# Nanobody replacements against a DUF370 domain-containing protein

A single arginine on a target helix gives this site its character: its positive charge and several hydrogen bonds hold one side of the nanobody in place. The target is a DUF370 domain-containing protein from Thermoactinomycetaceae. Every structure and every outcome below was computed, and no binding was measured.

Target sequence: MFVHLGGNKMIRTRDVIAILDASSPHIFPFVDRARREGRYVVIAPRDVKSIIVTDTLVYASPISSHTLMKRASEGPDRLLRSRRLPGSDQESRE

Starting nanobody sequence: DVQLQASGGGSVQAGGSLRLSCVASQNISSFFWMGWYRQVPGSQRERVALILDEPILLAGSVEGRFTISRDNAKNSIYLQMNNLKPEDSAVYYCRAALNSAYWGQGTQVTVSS

Numbering is sequential along each chain, not an antibody scheme. The distinctive arginine is target Arg33. In the starting model, the backbones of binder Ser29, Ser30 and Phe31 (CDR1) hydrogen-bonded to it, and binder Asp53 (CDR2) formed a salt bridge with it. Nearby, binder Phe32 and Leu52 packed on target Phe30, binder Leu57 sat against target Ala18, Leu20 and Ser82, and binder Arg95 (CDR3) paired with target Asp55. Each variant was compared with the parent, the best design so far, and became the new parent only if it was predicted to be better.

## A59V/R95W

This variant, with replacements in CDR2 and CDR3, underperformed the parent in silico by a wide margin. Arg95 had formed a salt bridge with target Asp55, while Ala59 had only grazed target Leu80. No reliable placement of the variant emerged, so its new contacts are unknown. Tryptophan carries no charge to pair with Asp55, which may have contributed, but the two replacements were not separated.

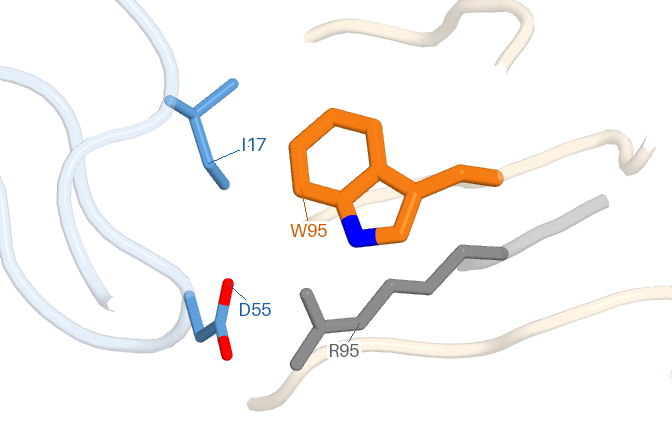
Close-up of R95W near target Ile17 and Asp55, with the old side chain in gray, the new one in orange and the target's residues in blue. These views use one predicted model apiece and draw its polar contacts as dashes; the text follows the consensus of the predictions, so the two can differ.

## L57I/R95I

Replacing Leu57 and Arg95 with isoleucine was predicted to be severely harmful. In the parent, Leu57 (CDR2) packed against target Ala18, Leu20 and Ser82, and Arg95 paired with target Asp55. The variant's pose could not be trusted. Isoleucine is nonpolar like leucine, so the lost charge at 95 is the more obvious suspect, though this pair cannot prove it.

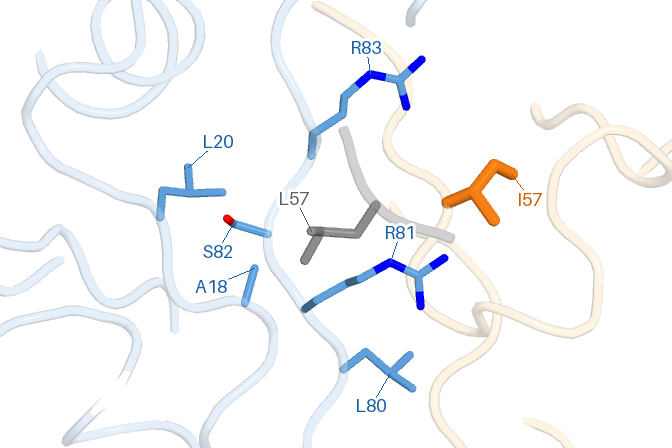
Close-up of L57I with target Ala18, Leu20, Leu80, Arg81, Ser82 and Arg83.

## L52Y/P55A

This CDR2 double variant was predicted to be harmful. Leu52 had packed on target Phe30, and Pro55 had made no steady contact. Tyr52 touched target Pro29, Phe30 and Arg33 and hydrogen-bonded to the backbone of Ala34, while Ala55 reached Pro29 and Phe30. Yet the whole pose shifted, and binder Phe32 lost its packing on target Phe30 and Val58. The local gains may not have repaid that disruption.

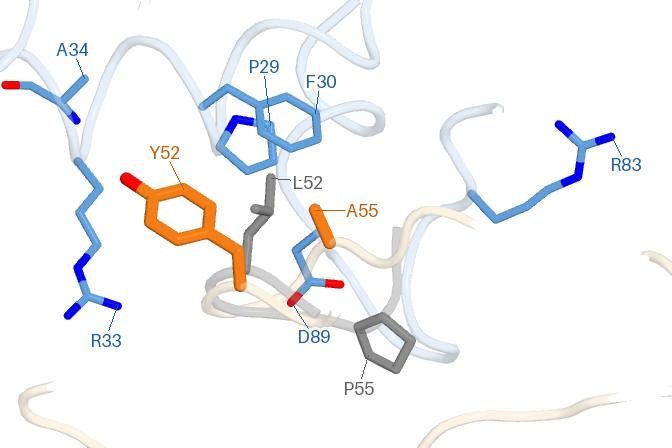
Close-up of L52Y/P55A with target Pro29, Phe30, Arg33, Ala34, Arg83 and Asp89.

## F31G/L50G

With glycine at both positions, the variant fell far below the parent in silico. Phe31 (CDR1) had hydrogen-bonded to target Arg33 through its backbone, and Leu50 (CDR2) had packed on target Ile17. No dependable pose remained. Glycine has no side chain, so one plausible cause was the loss of nonpolar bulk, at one position or both.

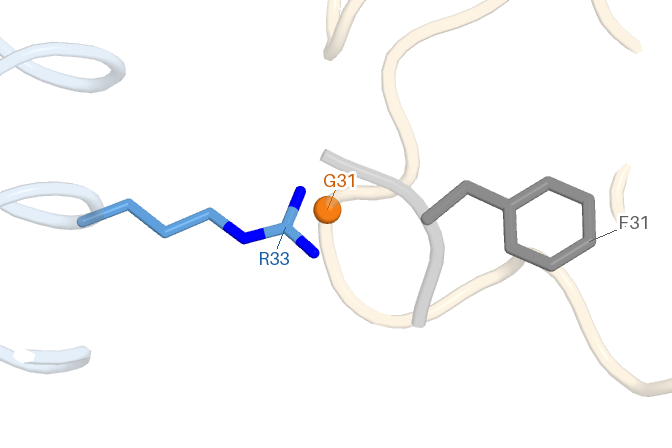
Close-up of F31G near target Arg33, with the variant laid onto the earlier design's pose.

## L52I/A59N

These CDR2 replacements were predicted to be harmless, leaving the variant level with the parent, which was retained. Ile52 kept the packing of Leu52 on target Phe30, and Asn59, like Ala59, merely brushed target Leu80. Leucine and isoleucine are both aliphatic and equal in size, which probably explains the unchanged contact at 52.

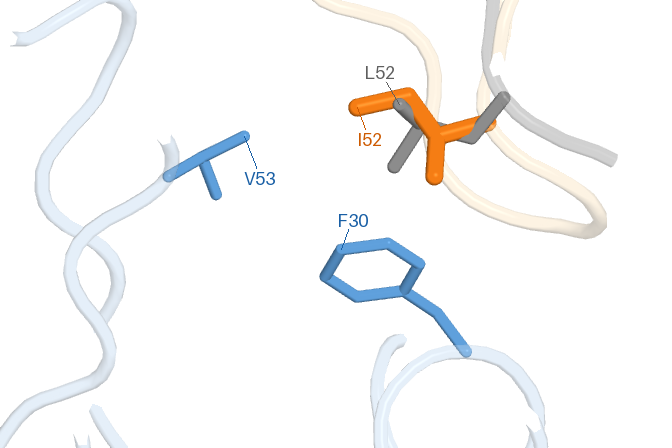
Close-up of L52I with target Phe30 and Val53.

## D53Y/R95Y

Tyrosine at both positions was predicted to be strongly harmful. The parent's Asp53 (CDR2) had formed a salt bridge with target Arg33, and its Arg95 another with target Asp55. The variant yielded no pose worth interpreting. Tyrosine is neutral, so both charge pairs were probably forfeited, but their separate costs cannot be told.

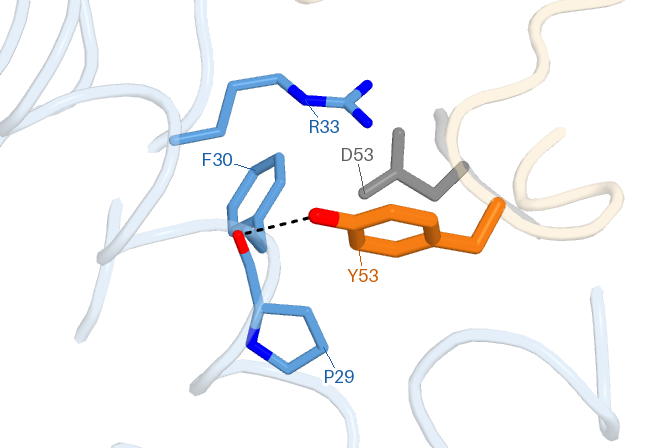
Close-up of D53Y with target Pro29, Phe30 and Arg33.

## D53E

This single replacement was predicted to be helpful, and the variant became the parent. Glu53 kept the salt bridge with target Arg33 and added packing against target Pro29, Phe30 and Arg33 itself. Glutamate has the same charge as aspartate on a longer side chain, which likely allowed the extra contact. The backbones of binder Ile56 and Leu58 also paired with those of target Arg83 and Arg81.

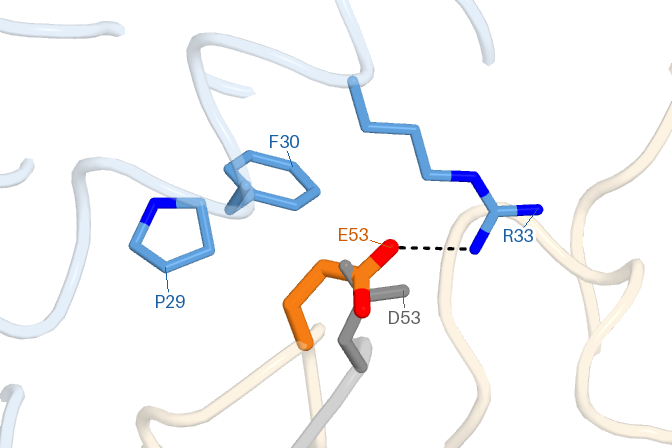
Close-up of D53E with target Pro29, Phe30 and Arg33.

## S30T/F31L

This CDR1 variant performed about as well as the parent in silico and was not carried forward. Thr30 and Leu31 both preserved the backbone hydrogen bonds to target Arg33. Because those bonds come from the binder's backbone, side chains of similar character could plausibly be exchanged without much effect.

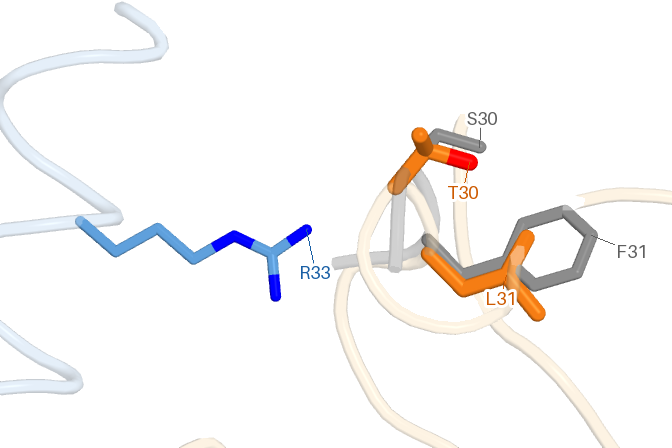
Close-up of F31L/S30T near target Arg33.

## F31L/M34P

Again the prediction was of no real change, and the parent stayed. Leu31 kept its backbone hydrogen bond to target Arg33, and position 34 made no steady target contact as either methionine or proline. Binder Phe32 did move, giving up target Phe30, Ala34 and Val58 for Arg33 and Glu37, while binder Trp33 gained Phe30. These exchanges may have offset one another.

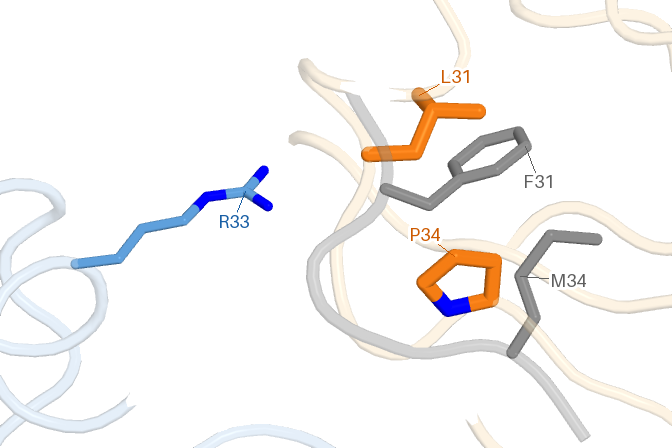
Close-up of F31L/M34P near target Arg33.

## F32D

This lone CDR1 replacement was predicted to be severely harmful. Phe32 had packed on target Phe30, Ala34, Arg39 and Val58, a largely nonpolar setting. With Asp32, no credible pose was recovered. A small charged side chain is a poor substitute for an aromatic ring among nonpolar neighbors, which is the likeliest reason for the drop.

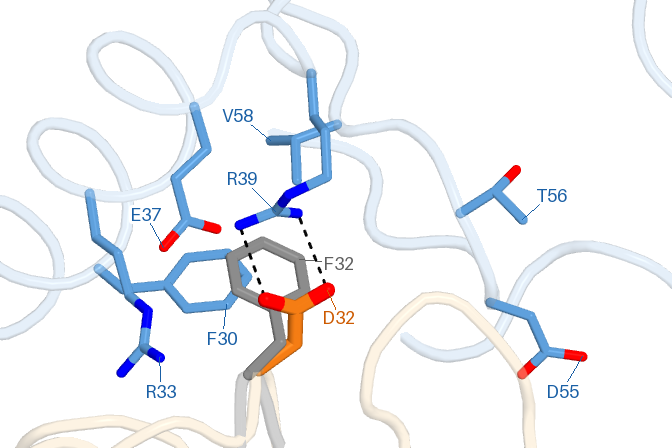
Close-up of F32D with target Phe30, Arg33, Glu37, Arg39, Asp55, Thr56 and Val58.

## P55L

The variant outperformed the parent in silico and took its place. In the Glu53 parent, Pro55 (CDR2) packed on target His26 and Ile27. Leu55 retained both and added target Leu20 and Ser82. Leucine's larger nonpolar side chain probably accounts for the wider contact. The backbone of binder Glu54 also paired with that of target Leu85.

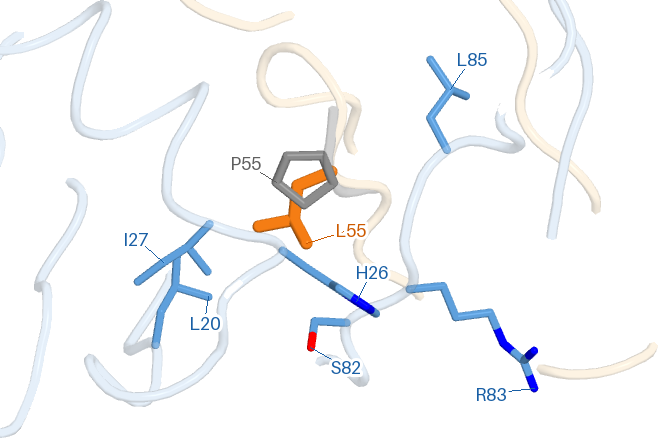
Close-up of P55L with target Leu20, His26, Ile27, Ser82, Arg83 and Leu85.

## E54A/L55G

This CDR2 pair was predicted to be strongly harmful. Glu54 had packed on target Pro29 and paired with Leu85 through its backbone; Ala54 instead touched target Ile27 and Phe30. Gly55 gave up the nonpolar packing of Leu55, leaving only a marginal contact with Leu85. The salt bridge from binder Glu53 to target Arg33 also disappeared. Missing side-chain bulk is a reasonable explanation, but the replacements were tested together.

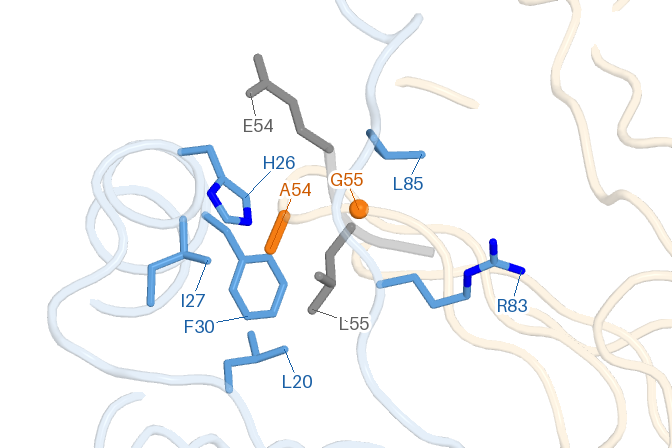
Close-up of E54A/L55G with target Leu20, His26, Ile27, Phe30, Arg83 and Leu85, the old binder laid onto the new pose.

## F32I/R95H

The variant underperformed the parent in silico, though it did not collapse. Ile32 packed only on target Arg39, losing Phe30, Ala34 and Val58, and His95 made no steady contact in place of the salt bridge with target Asp55. Isoleucine is smaller than phenylalanine and lacks its ring, which may explain the thinner packing; the share owed to His95 is unresolved.

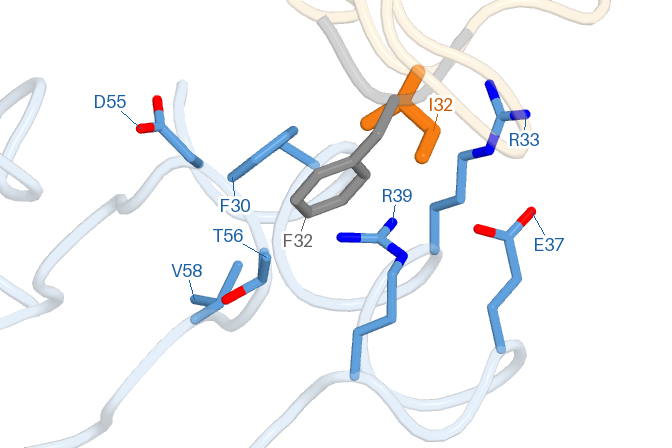
Close-up of F32I with target Phe30, Arg33, Glu37, Arg39, Asp55, Thr56 and Val58.

## I56E/R95Y

This pair was predicted to be harmless, and the parent was kept. Glu56 (CDR2) preserved the backbone pairing with target Arg83 and added a salt bridge to it, in exchange for packing on Leu85. Tyr95 replaced the salt bridge with target Asp55 by a hydrogen bond. The new charge pair at 56 may have compensated for the one lost at 95.

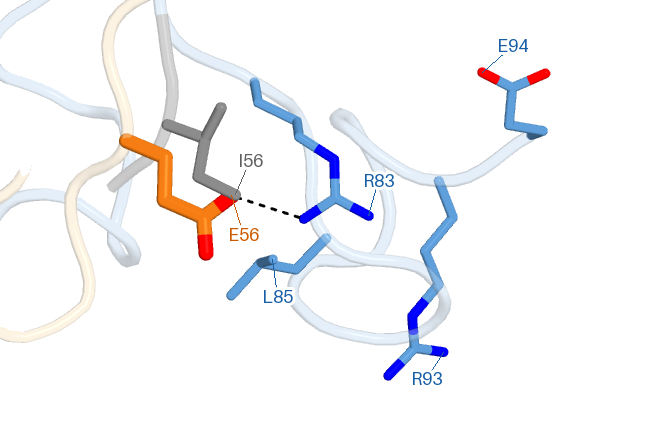
Close-up of I56E with target Arg83, Leu85, Arg93 and Glu94.

## A97R

Arginine at this CDR3 position left the prediction essentially unchanged, so the parent remained. Ala97 had scarcely touched target Asp55. Arg97 packed on target Arg39 and hydrogen-bonded to the backbone of Asp55, but it also brought two positive charges close together. That repulsion may have canceled the new contacts.

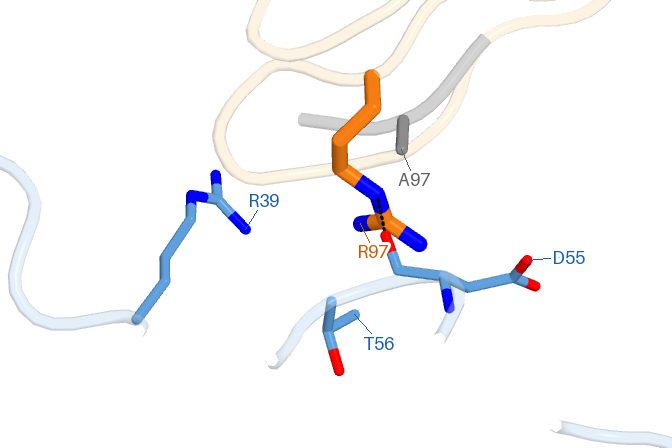
Close-up of A97R with target Arg39, Asp55 and Thr56.

## F32Y/M34P

This CDR1 pair was predicted to be helpful and became the parent. Phe32 had packed on target Phe30, Ala34, Arg39 and Val58. Tyr32 held Arg39 and Val58, added Asp55, and hydrogen-bonded to the backbone of Thr54. Tyrosine keeps the aromatic ring and adds a polar hydroxyl, which likely suits this mixed surface. Pro34, like Met34, made no steady contact, but its contribution was not isolated.

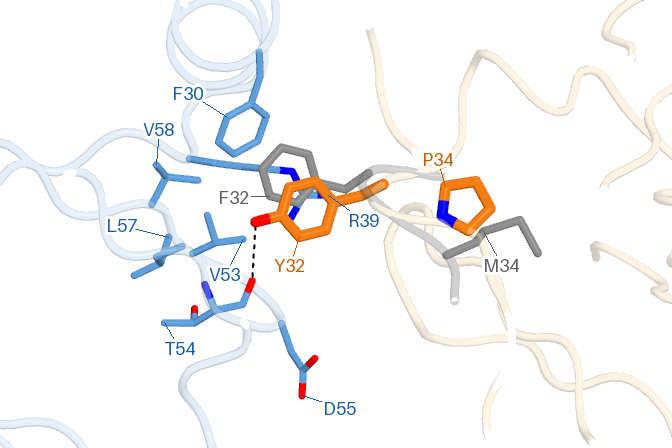
Close-up of F32Y/M34P with target Phe30, Arg39, Val53, Thr54, Asp55, Leu57 and Val58.

## F31E/L58Q

The variant was predicted to be severely harmful. Gln58 (CDR2) kept its backbone pairing with target Arg81 and packed on Arg83. Glu31, however, lost the backbone hydrogen bond to target Arg33, as did binder Ser29, and the pose shifted. Binder Tyr32 also lost Arg39 and the backbone of Thr54. The contacts do not show why an acid beside an arginine fared so badly.

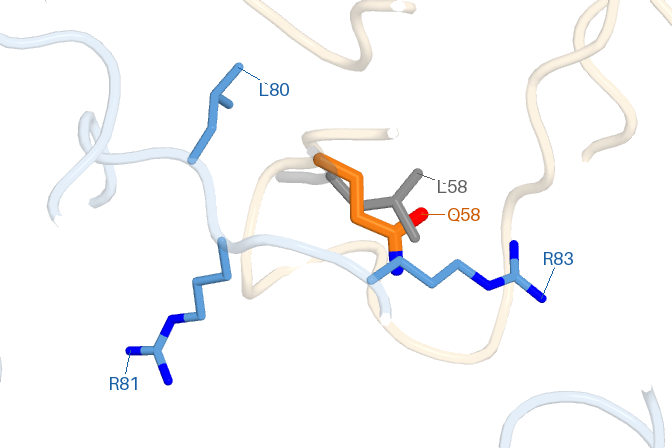
Close-up of L58Q with target Leu80, Arg81 and Arg83.

## The final design

The best design overall was the F32Y/M34P variant, which also carried D53E and P55L. It was predicted to be far better than the starting nanobody, with a confidently modelled interface.

Final nanobody sequence: DVQLQASGGGSVQAGGSLRLSCVASQNISSFYWPGWYRQVPGSQRERVALILEELILLAGSVEGRFTISRDNAKNSIYLQMNNLKPEDSAVYYCRAALNSAYWGQGTQVTVSS

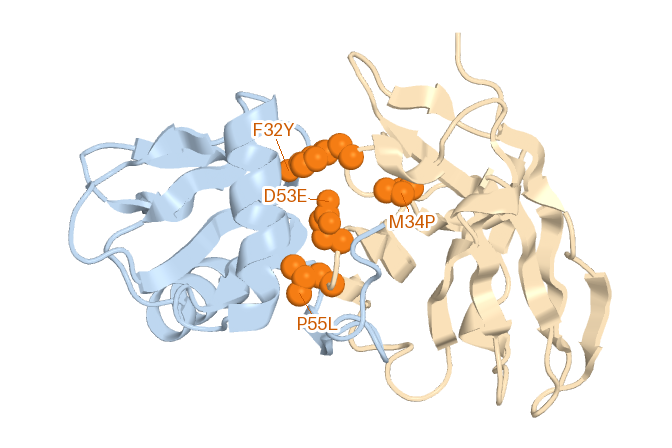
The whole final complex, with the target in pale blue, the binder in pale orange and the side chains that differ from the start as orange spheres.

## What this target wants from a binder

The predictions favor building around target Arg33. Binder positions 29 to 31 should offer it their backbones, with a nonpolar residue at 31: phenylalanine and leucine were both accepted, whereas the variants with glycine or glutamate there failed alongside second replacements. Position 53 should be acidic, and glutamate was preferred to aspartate.

Position 32 favors an aromatic side chain. Aspartate alone was strongly disfavored, and isoleucine fared poorly in a pair. Tyrosine looked best, though it arrived with Pro34.

In CDR2, position 55 favors leucine, which covers target His26 and Ile27, while position 52 accepts leucine or isoleucine against target Phe30. Leu57 packs on target Ala18 and Ser82. The backbones of residues 54, 56 and 58 pair with target Leu85, Arg83 and Arg81, so changes that disturb this edge are best avoided.

Target Asp55 invites a positive or hydrogen-bonding partner. Arg95 filled that role at first, and most variants lacking it did worse, but always with a second change; Tyr95 was tolerated beside Glu56. In the final model, binder Arg47 forms the salt bridge with Asp55. Extra positive charge near target Arg39 brought no predicted benefit.